The target is a co-chaperone DjlA N-terminal domain-containing protein from Bacteroidota.

Target sequence, possibly a single domain: MKHKIKSDSYSPINDKEAWIGILYACISSDGEIGKSEIESLSRMIANKSKFNGIEIPPLCKKITEAIKSIGSKGLVDACCPLIKAEDKPTLFSMAVEIVLSDGLLEMEEQKIIEYLAKTLAMDKVLVIKIIEVMLIRNKGNLILD

Starting antibody Fv, numbered sequentially along each chain: VH: QVQLKQSDAELVKPGASVKISCKASGYWFQFHPYHWVKQKPEQGLDWIGYIAIVYGEIKYNEKFKDKVTLTADKSSSTASMHLNSLTSEDSAVYFCKRGGRKSFYWGQGTTLTVSS VL: DILMTQSHKFMSTSVGDRVSITCKASQDISDNLAWYQQKPGRSPKVLIYSATKRYTGVPDRFTGSGSGTDFTLTISNVQSEDLTDYFCQQYYSERYTFGVGTKLELK

Predicted structure:
């Protein structure tokens, strides 16, 4: 097998890859990606026409290799420049939704969500509102009939 | 780093009121419920109630509903417990605890002594 | 309210022994059970959560088992610093309830 010298850099091809990279970084922040997290990511992506025609498994493979080299924060750094200003609140909302598995933000999830908000240069008042709404929607210890 | 810092020990007279505070740092205060727990010497722990700002919820153990008022102030990141009409039965260590299924952060405790 | 019963207030042991502390819930709480260690004058310190999961930084000699109504904390190779109080807590309900505790003493 030929070995190319692998740099510590990663560059998403387009904004579609950048969105998926950011969401992947957020679900991998606690050190492990479970089956349910991958299913949630896949379902979330499949519901958006923006991602029509994208083969998810090869893209996830590329992103998984990148995160091993540059970490979750490095992946956010590489992807955020490709996110349009008008899309930042939508992307952030999706990131918060996907990390809420049992309601409350755990410390690792909070760290990556804070980093994402800062890197996107989002308005702090809006960040708080988004988190509040998502917590209300997914109320941690309550299962609705 | 998550920290819950409680107010200092209190020595008060019967019939008085007291406020015990719990200041949070190292995370977004308003997104977590805060529970209060009473511990008397040689006795178990009694759950007092919780406050959750994000849900607009305050719930009390019926045992304490006429004794205790819970408040929270997000500008100071502080949850507080007000105890009224103090008697010697209120002498205990009081803990605040951040709620949630994966949350196990406790304050250091506040000793309340009600002395006649 | 969900009653949490620890059947022994005191247990005697020796350094190096294995000891098991039990906790019984008055109803099925699934795995919503935590075990705490509490030293005199200190706040509770979590050892086990979700009935069987060791909290970060807790030594391997602490293991939790059980689900539903019957739960066990096992301490293998007891150390002198382990001779203190242990209690369970259910968090199936937001109305937390606690076992009365078991004090582990030197034989």
């Amino acid at each position: 097998m030929k070995h190319k010298i692998k740099s510590d850099s990663y560059s998403p091809i387009n904004d579609k890859e950048a969105w998926i990279g950011i969401l992947y970084a957020c679900i991998s922040s606690d050190g492990e990606i479970g089956k349910s997290e991958i299913e949630s990511l896949s379902r979330m992506i499949a519901n958006k026409s923006k991602f029509n025609g994208i083969e998810i498994p090869p893209l996830c493979k590329k992103i998984t290799e990148a995160i091993k080299s540059i970490g979750s924060k490095g992946l956010v750094d590489a992807c955020c420049p490709l996110i349009k200003a008008e899309d930042k609140p939508t992307l952030f909302s999706m990131a918060v939704e996907i990390v809420l598995s049992d309601g409350l933000l755990e410390m690792e999830e909070q760290k990556i969500i804070e980093y994402l908000a800062k890197t996107l240069a989002m308005d702090k008042v809006l960040v708080i509102k988004i988190i509040e709404v998502m917590l209300i929607r997914n109320k941690g210890n309550l299962i609705l009939d | 780093q998550v920290q819950l810092k409680q107010s200092d020990a209190e020595l008060v007279k019967p019939g008085a009121s007291v406020k015990i505070s719990c200041k949070a740092s190292g995370y977004w205060f308003q997104f977590h419920p805060y529970h209060w727990v009473k511990q008397k010497p040689e006795q178990g722990l009694d759950w007092i109630g919780y406050i959750a700002i994000v849900y607009g919820e305050i719930k009390y153990n019926e045992k304490f509903k006429d004794k205790v008022t819970l408040t929270a102030d997000k500008s100071s990141s502080t949850a507080s417990m007000h105890l009224n009409s103090l008697t010697s039965e209120d002498s205990a260590v009081y803990f605040c605890k951040r709620g949630g299924r994966k949350s196990f952060y406790w304050g250091q405790g506040t000793t309340l002594t009600v002395s006649s | 309210d969900i009653l949490m019963t620890q059947s022994h207030k005191f247990m005697s042991t020796s350094v190096g022994d294995r000891v098991s502390i039990t906790c019984k819930a008055s109803q099925d709480i699934s795995d919503n059970l935590a075990w705490y260690q509490q030293k005199p004058g200190r706040s509770p310190k979590v050892l086990i959560y979700s009935a069987t999961k060791r909290y970060t930084g807790v030594p391997d000699r602490f293991t939790g088992s059980g689900s539903g109504t019957d739960f066990t904390l096992t301490i293998s190779n007891v150390q002198s610093e382990d001779l203190t109080d242990y209690f369970c807590q259910q968090y199936y309900s937001e109305r937390y309830t606690f076992g009365v505790g078991t004090k582990l003493e030197l034989k």

All structures and binding outcomes here are computed predictions, untested by experiment.

## Trial 1: VH Val54Ala

VH Val54Ala trims a CDR-H2 side chain that rests against target Glu132 and Leu135. The variant's affinity is estimated to be lower than that of the starting design, which remains the current lead. No reliable pose emerges, but alanine is probably too small to preserve the packing on this target helix.

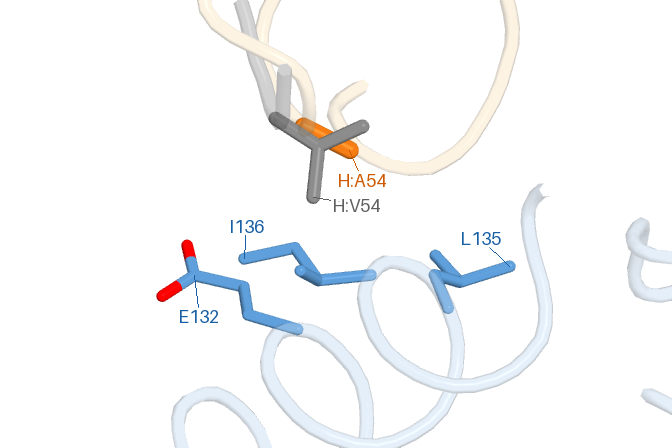
VH Val54Ala beside target Glu132, Leu135 and Ile136, with the old side chain gray, the new one orange and target residues blue. In every panel, a dashed line is a polar contact in that particular model; the text counts only contacts that most of the models share.

## Trial 2: VH Pro33His

VH Pro33His replaces a CDR-H1 proline that contacts target Leu104. Given this substitution, the model expects improved binding, and the variant becomes the current lead. The histidine only grazes target Leu142 and Leu144, while VH Arg101 takes over the contact with target Leu104. The benefit may come from how the loops settle more than from histidine's own contacts.

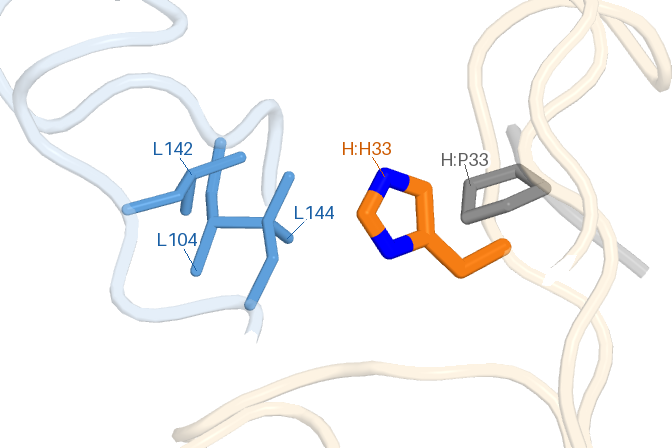
VH Pro33His with target Leu104, Leu142 and Leu144.

## Trial 3: VH Phe31Val

VH Phe31Val removes a CDR-H1 ring nestled among target Ile128, Ile131, Glu132 and Leu135. Should it be made, recognition of the target is predicted to deteriorate sharply. The variant cannot be placed with confidence. A short, branched valine likely leaves this largely hydrophobic helix face poorly covered.

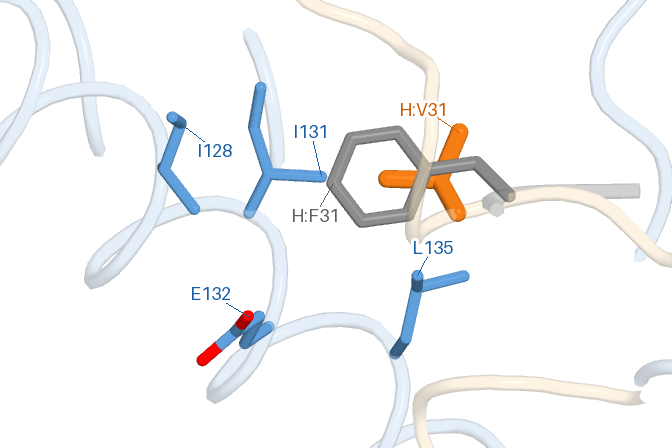
VH Phe31Val with target Ile128, Ile131, Glu132 and Leu135.

## Trial 4: VH Phe31Lys and Glu57Phe

VH Phe31Lys puts a charge at the same helix face, while VH Glu57Phe removes the CDR-H2 salt bridge to target Lys139. The predicted effect is strongly unfavorable for binding, with no dependable pose. Burying a lysine and losing a charge pair could both be costly, and their shares cannot be separated.

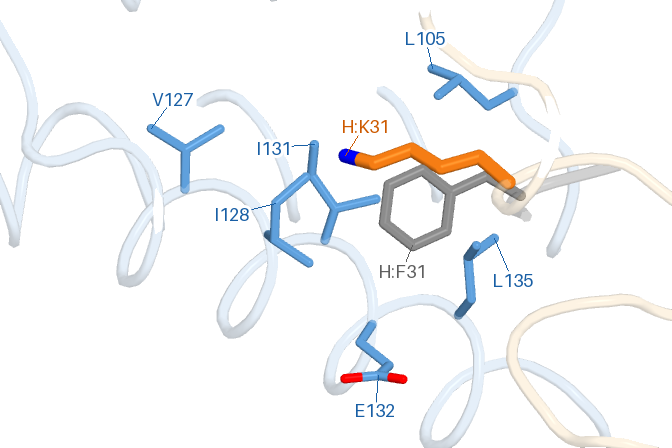
VH Phe31Lys, laid onto the earlier design's pose, with target Leu105, Ile128, Ile131 and Leu135.

## Trial 5: VH Tyr50Ala

VH Tyr50Ala removes a CDR-H2 ring that lies against target Leu144. The computed binding outcome, compared with the current lead, is a loss. Alanine makes no lasting target contact, which suggests that the tyrosine usefully supports the target's C-terminal loop.

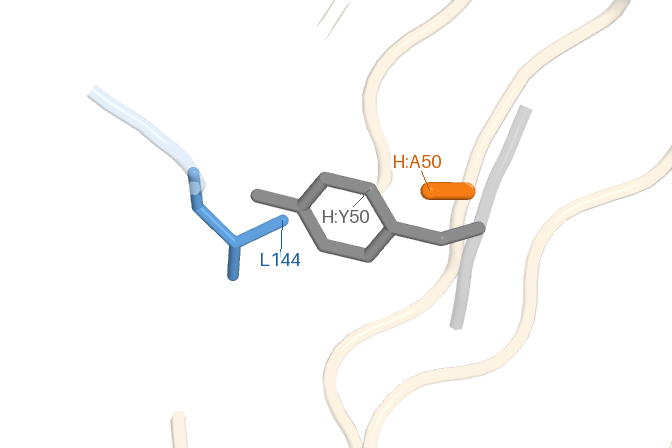
VH Tyr50Ala with target Leu144.

## Trial 6: VH Tyr55His and Glu57Thr

VH Tyr55His replaces a CDR-H2 tyrosine that hydrogen-bonds to the target Leu135 backbone and contacts target Leu135, Ile136, Lys139 and Leu142. VH Glu57Thr removes the salt bridge to target Lys139. The variant's affinity is estimated to be far lower than that of the current lead. Without a trustworthy pose, contacts cannot explain the drop, and this trial alone cannot assign it to either substitution.

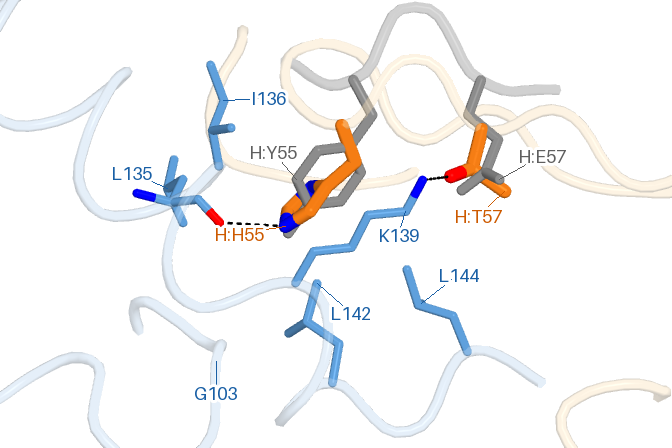
VH Tyr55His and Glu57Thr with target Leu135, Ile136, Lys139 and Leu142.

## Trial 7: VH Phe31Leu

VH Phe31Leu puts an aliphatic side chain where the ring meets target Ile128, Ile131, Glu132 and Leu135. The model expects diminished binding. Leucine keeps these partners except target Ile128, but the pose shifts, parting VH Trp28 from target Gln110 and VH Tyr55 from target Leu142. Hydrophobicity alone seems insufficient, and the ring's shape may help seat the binder.

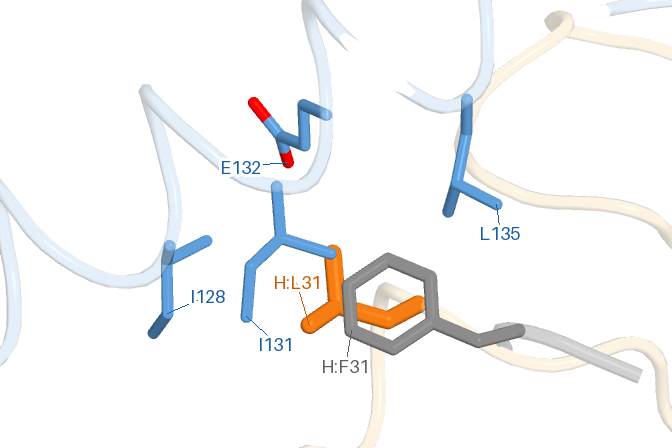
VH Phe31Leu with target Ile128, Ile131, Glu132 and Leu135.

## Trial 8: VH Arg101Trp and VL Lys53Tyr

VH Arg101Trp changes a CDR-H3 residue that leans on target Leu104 and hydrogen-bonds through its backbone to target Glu106. VL Lys53Tyr removes a CDR-L2 salt bridge to target Glu32. Should both be made, recognition is predicted to deteriorate greatly. The model finds no convincing pose. Losing positive charges near acidic target residues is a plausible cause, as is added bulk, but neither substitution is isolated.

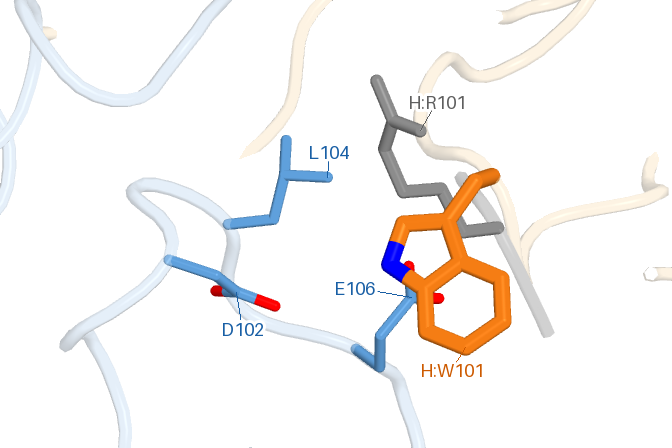
VH Arg101Trp, laid onto the earlier design's pose, with target Asp102, Leu104 and Glu106.

## Trial 9: VH Ala52Trp and Ser103Asp

VH Ala52Trp enlarges a CDR-H2 residue with no stable target contact, and VH Ser103Asp replaces a CDR-H3 serine hydrogen-bonded to target Glu106. The predicted effect is favorable for binding, and both substitutions enter the current lead.

The tryptophan reaches target Leu104 and Leu142. The aspartate sits against target Glu106 and Met107, hydrogen-bonding through its backbone to the former and through its side chain to the latter's backbone. VH Lys102 also gains a salt bridge to target Glu108. Together these additions apparently outweigh placing an acid near target Glu106, though neither substitution can take sole credit.

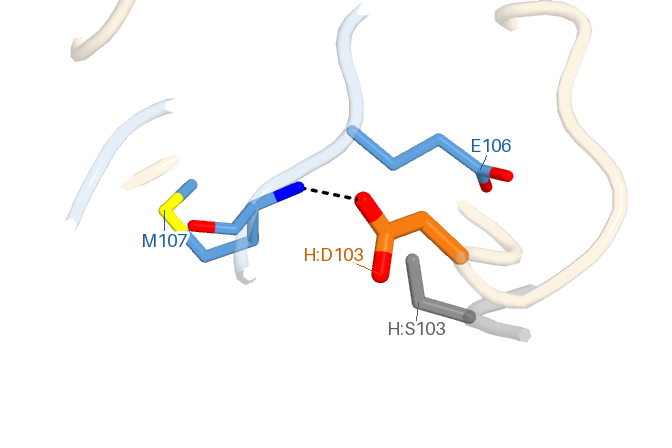
VH Ser103Asp with target Glu106 and Met107.

## Trial 10: VH Phe31Trp and VL Tyr92Trp

VH Phe31Trp enlarges the ring that now touches target Leu105, Ile128, Ile131, Glu132 and Leu135. VL Tyr92Trp changes a CDR-L3 residue with no persistent target contact. Against the current lead, the computed binding outcome is a large loss. The binder's placement is uncertain. Tryptophan may overfill the phenylalanine's site, although the VL substitution could also contribute.

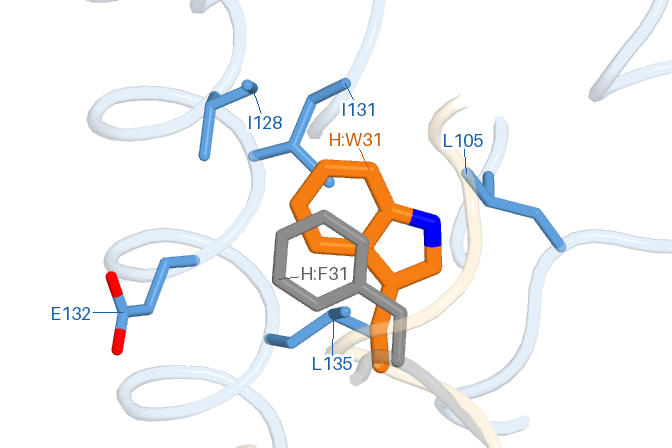
VH Phe31Trp with target Leu105, Ile128, Ile131, Glu132 and Leu135.

## Trial 11: VH Gly26Leu and Asp103Phe

VH Gly26Leu adds a side chain where CDR-H1 brushes target Gln110, and VH Asp103Phe replaces the aspartate bonded to target Glu106 and Met107. The variant's affinity is estimated to be lower than that of the current lead.

The pose shifts, and the phenylalanine touches target Met107 without the hydrogen bonds. The leucine meets target Lys124 and Ile128, and VH Tyr27 gains target Glu114, Val127 and Ile128. However, VH Trp28 loses target Ile128, and VH Phe31 loses target Ile128 and Ile131. New packing at the edge probably fails to repay losses at the center.

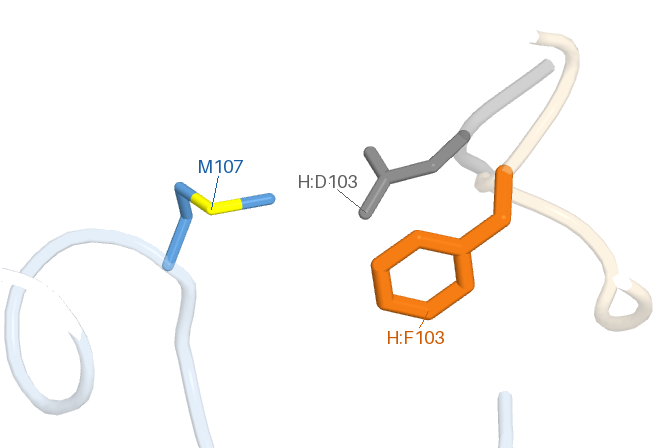
VH Asp103Phe with target Met107, the old binder laid onto the new pose.

## Trial 12: VH Trp52Tyr and Asp103Asn

VH Trp52Tyr shrinks the ring touching target Leu104 and Leu142, while VH Asp103Asn neutralizes the acid beside target Glu106 and Met107. Given this pair, the model expects diminished binding.

The tyrosine keeps target Leu142 and bonds to the target Gly103 backbone, but loses target Leu104. The asparagine retains the hydrogen bonds and adds one to target Glu108, whose salt bridge with VH Lys102 disappears. Either loss could matter, despite new contacts from VH His32 to target Leu105 and VH Val54 to target Glu132.

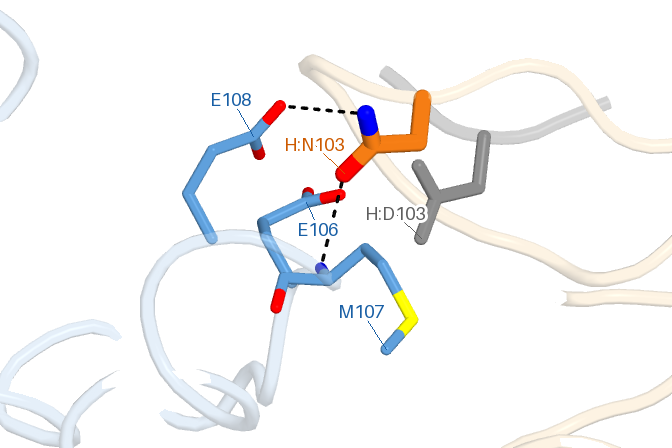
VH Asp103Asn with target Glu106, Met107 and Glu108.

## Trial 13: VH Tyr27His

VH Tyr27His changes a CDR-H1 residue that only skims target Gln110. Recognition is predicted to continue essentially unaltered, and the substitution is not kept. Histidine has no steady target partner, while VH His32 meets target Leu105 and VL Arg95 meets target Asp145. The side chain at VH position 27 seems to contribute little.

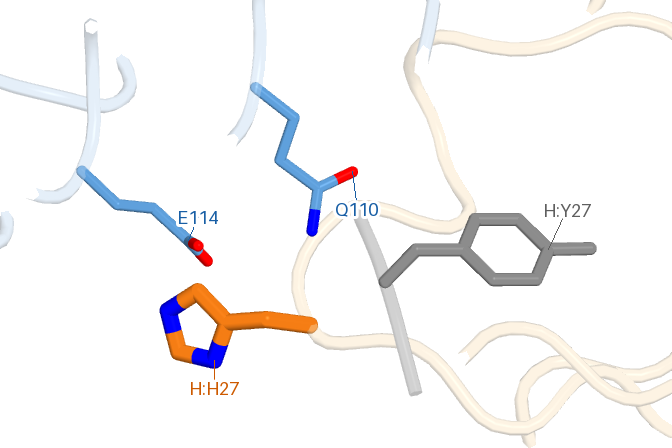
VH Tyr27His with target Gln110 and Glu114.

## Trial 14: VH Tyr55His

VH Tyr55His, on its own, replaces a tyrosine that now bonds to the backbones of target Gly103 and Leu135 and contacts target Leu135, Lys139 and Leu142. The predicted effect is favorable for binding, and the variant becomes the current lead.

Histidine touches only target Lys139, and VH His32 gains target Leu105, so the contacts do not readily explain the improvement. The result points to VH Glu57Thr as the likelier problem in trial 6, though the surrounding design has since changed.

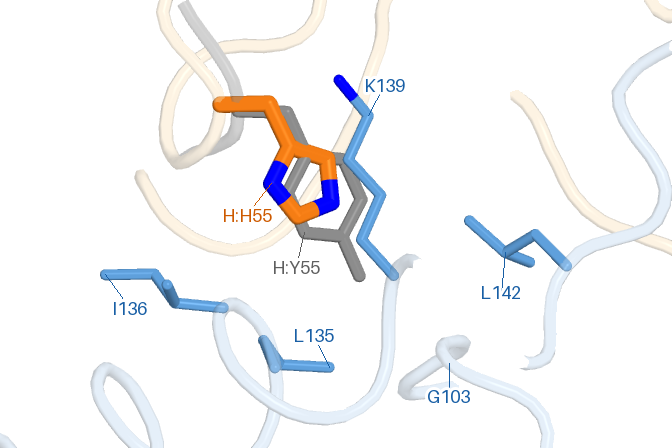
VH Tyr55His with target Gly103, Leu135, Lys139 and Leu142.

## Trial 15: VH Trp52Tyr

VH Trp52Tyr alone changes the ring spanning target Leu104 and Leu142. The computed binding outcome, relative to the current lead, is a loss. Tyrosine makes only glancing contact with target Leu135 and Leu142, although VH His55 gains a hydrogen bond to the target Leu135 backbone. Tryptophan's broader surface probably bridges the two target loops better.

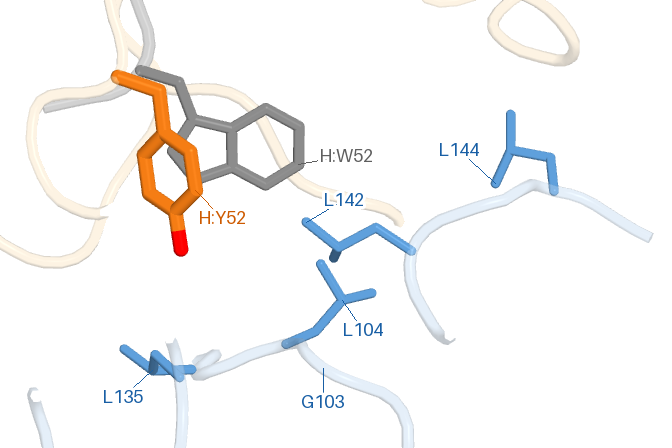
VH Trp52Tyr with target Leu104, Leu135 and Leu142.

## Trial 16: VL Asp31Asn

VL Asp31Asn neutralizes a CDR-L1 residue with no regular target contact. The variant's affinity is estimated to be close to that of the current lead, which is retained. Asparagine also stays clear of the target, likely explaining the indifference, and a new contact between VL Tyr92 and target Ile143 brings no evident benefit.

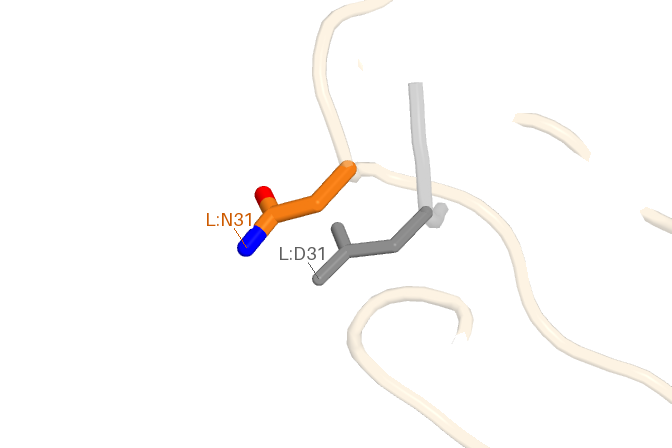
VL Asp31Asn, with no target residue near enough to draw.

## Trial 17: VH Val54Met

VH Val54Met lengthens a side chain now resting on target Glu132 and Ile136. The model expects diminished binding. Methionine keeps target Glu132 but trades target Ile136 for Leu135. Elsewhere, VH Trp52 gains target Leu144, while target Ile143 meets VL Tyr92 and forms a backbone hydrogen bond with VL Glu94. These additions do not explain the decline, but compact valine may simply fit the helix better.

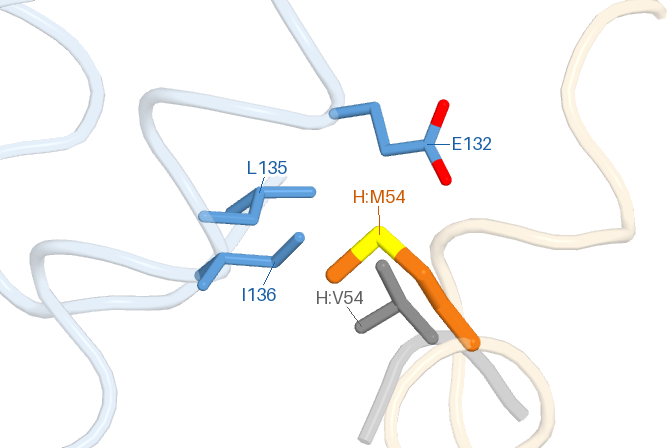
VH Val54Met with target Glu132, Leu135 and Ile136.

## The resulting design

The best design overall comes from trial 14 and carries VH Pro33His, Ala52Trp, Tyr55His and Ser103Asp. It is predicted to bind far better than the starting design, with a confidently modelled interface.

Final sequence: VH: QVQLKQSDAELVKPGASVKISCKASGYWFQFHHYHWVKQKPEQGLDWIGYIWIVHGEIKYNEKFKDKVTLTADKSSSTASMHLNSLTSEDSAVYFCKRGGRKDFYWGQGTTLTVSS VL: DILMTQSHKFMSTSVGDRVSITCKASQDISDNLAWYQQKPGRSPKVLIYSATKRYTGVPDRFTGSGSGTDFTLTISNVQSEDLTDYFCQQYYSERYTFGVGTKLELK

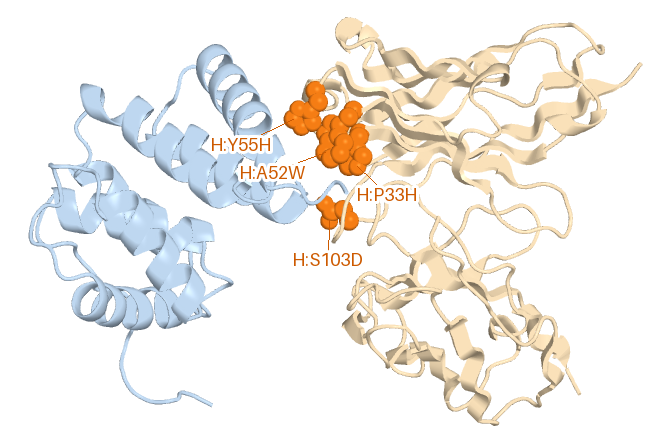
The final complex, with the target pale blue, the binder pale orange and side chains that differ from the start as orange spheres.

## What the predictions favor

The predictions favor an aromatic CDR-H1 core, with VH Trp28 and Phe31 covering target Leu105, Ile113, Ile128, Ile131 and Leu135. Position 28 is never varied, but at 31 phenylalanine beats valine and leucine, and paired substitutions introducing lysine or tryptophan fare poorly. Nearby, VH His32 bonds to the target Leu105 backbone, and histidine is preferred to proline at VH position 33.

In CDR-H2, they favor tyrosine over alanine at VH position 50, a broad tryptophan at 52 to span target Leu104 and Leu142, and valine over a smaller or longer residue at 54. Target Lys139 appears best served by VH His55 alongside an acidic VH Glu57.

In CDR-H3, they favor VH Arg101, Lys102 and Asp103, which hydrogen-bond along target Glu106 and Met107, with the lysine pairing with target Glu108 and Glu109. Support for VH positions 57, 101 and 103 comes only from paired substitutions, and for 102 only from its contacts.

The predictions argue against resizing the well-fitted hydrophobic residues, giving up salt bridges, or trading central packing for contacts at the edge. Extra contacts alone do not reliably improve predicted binding.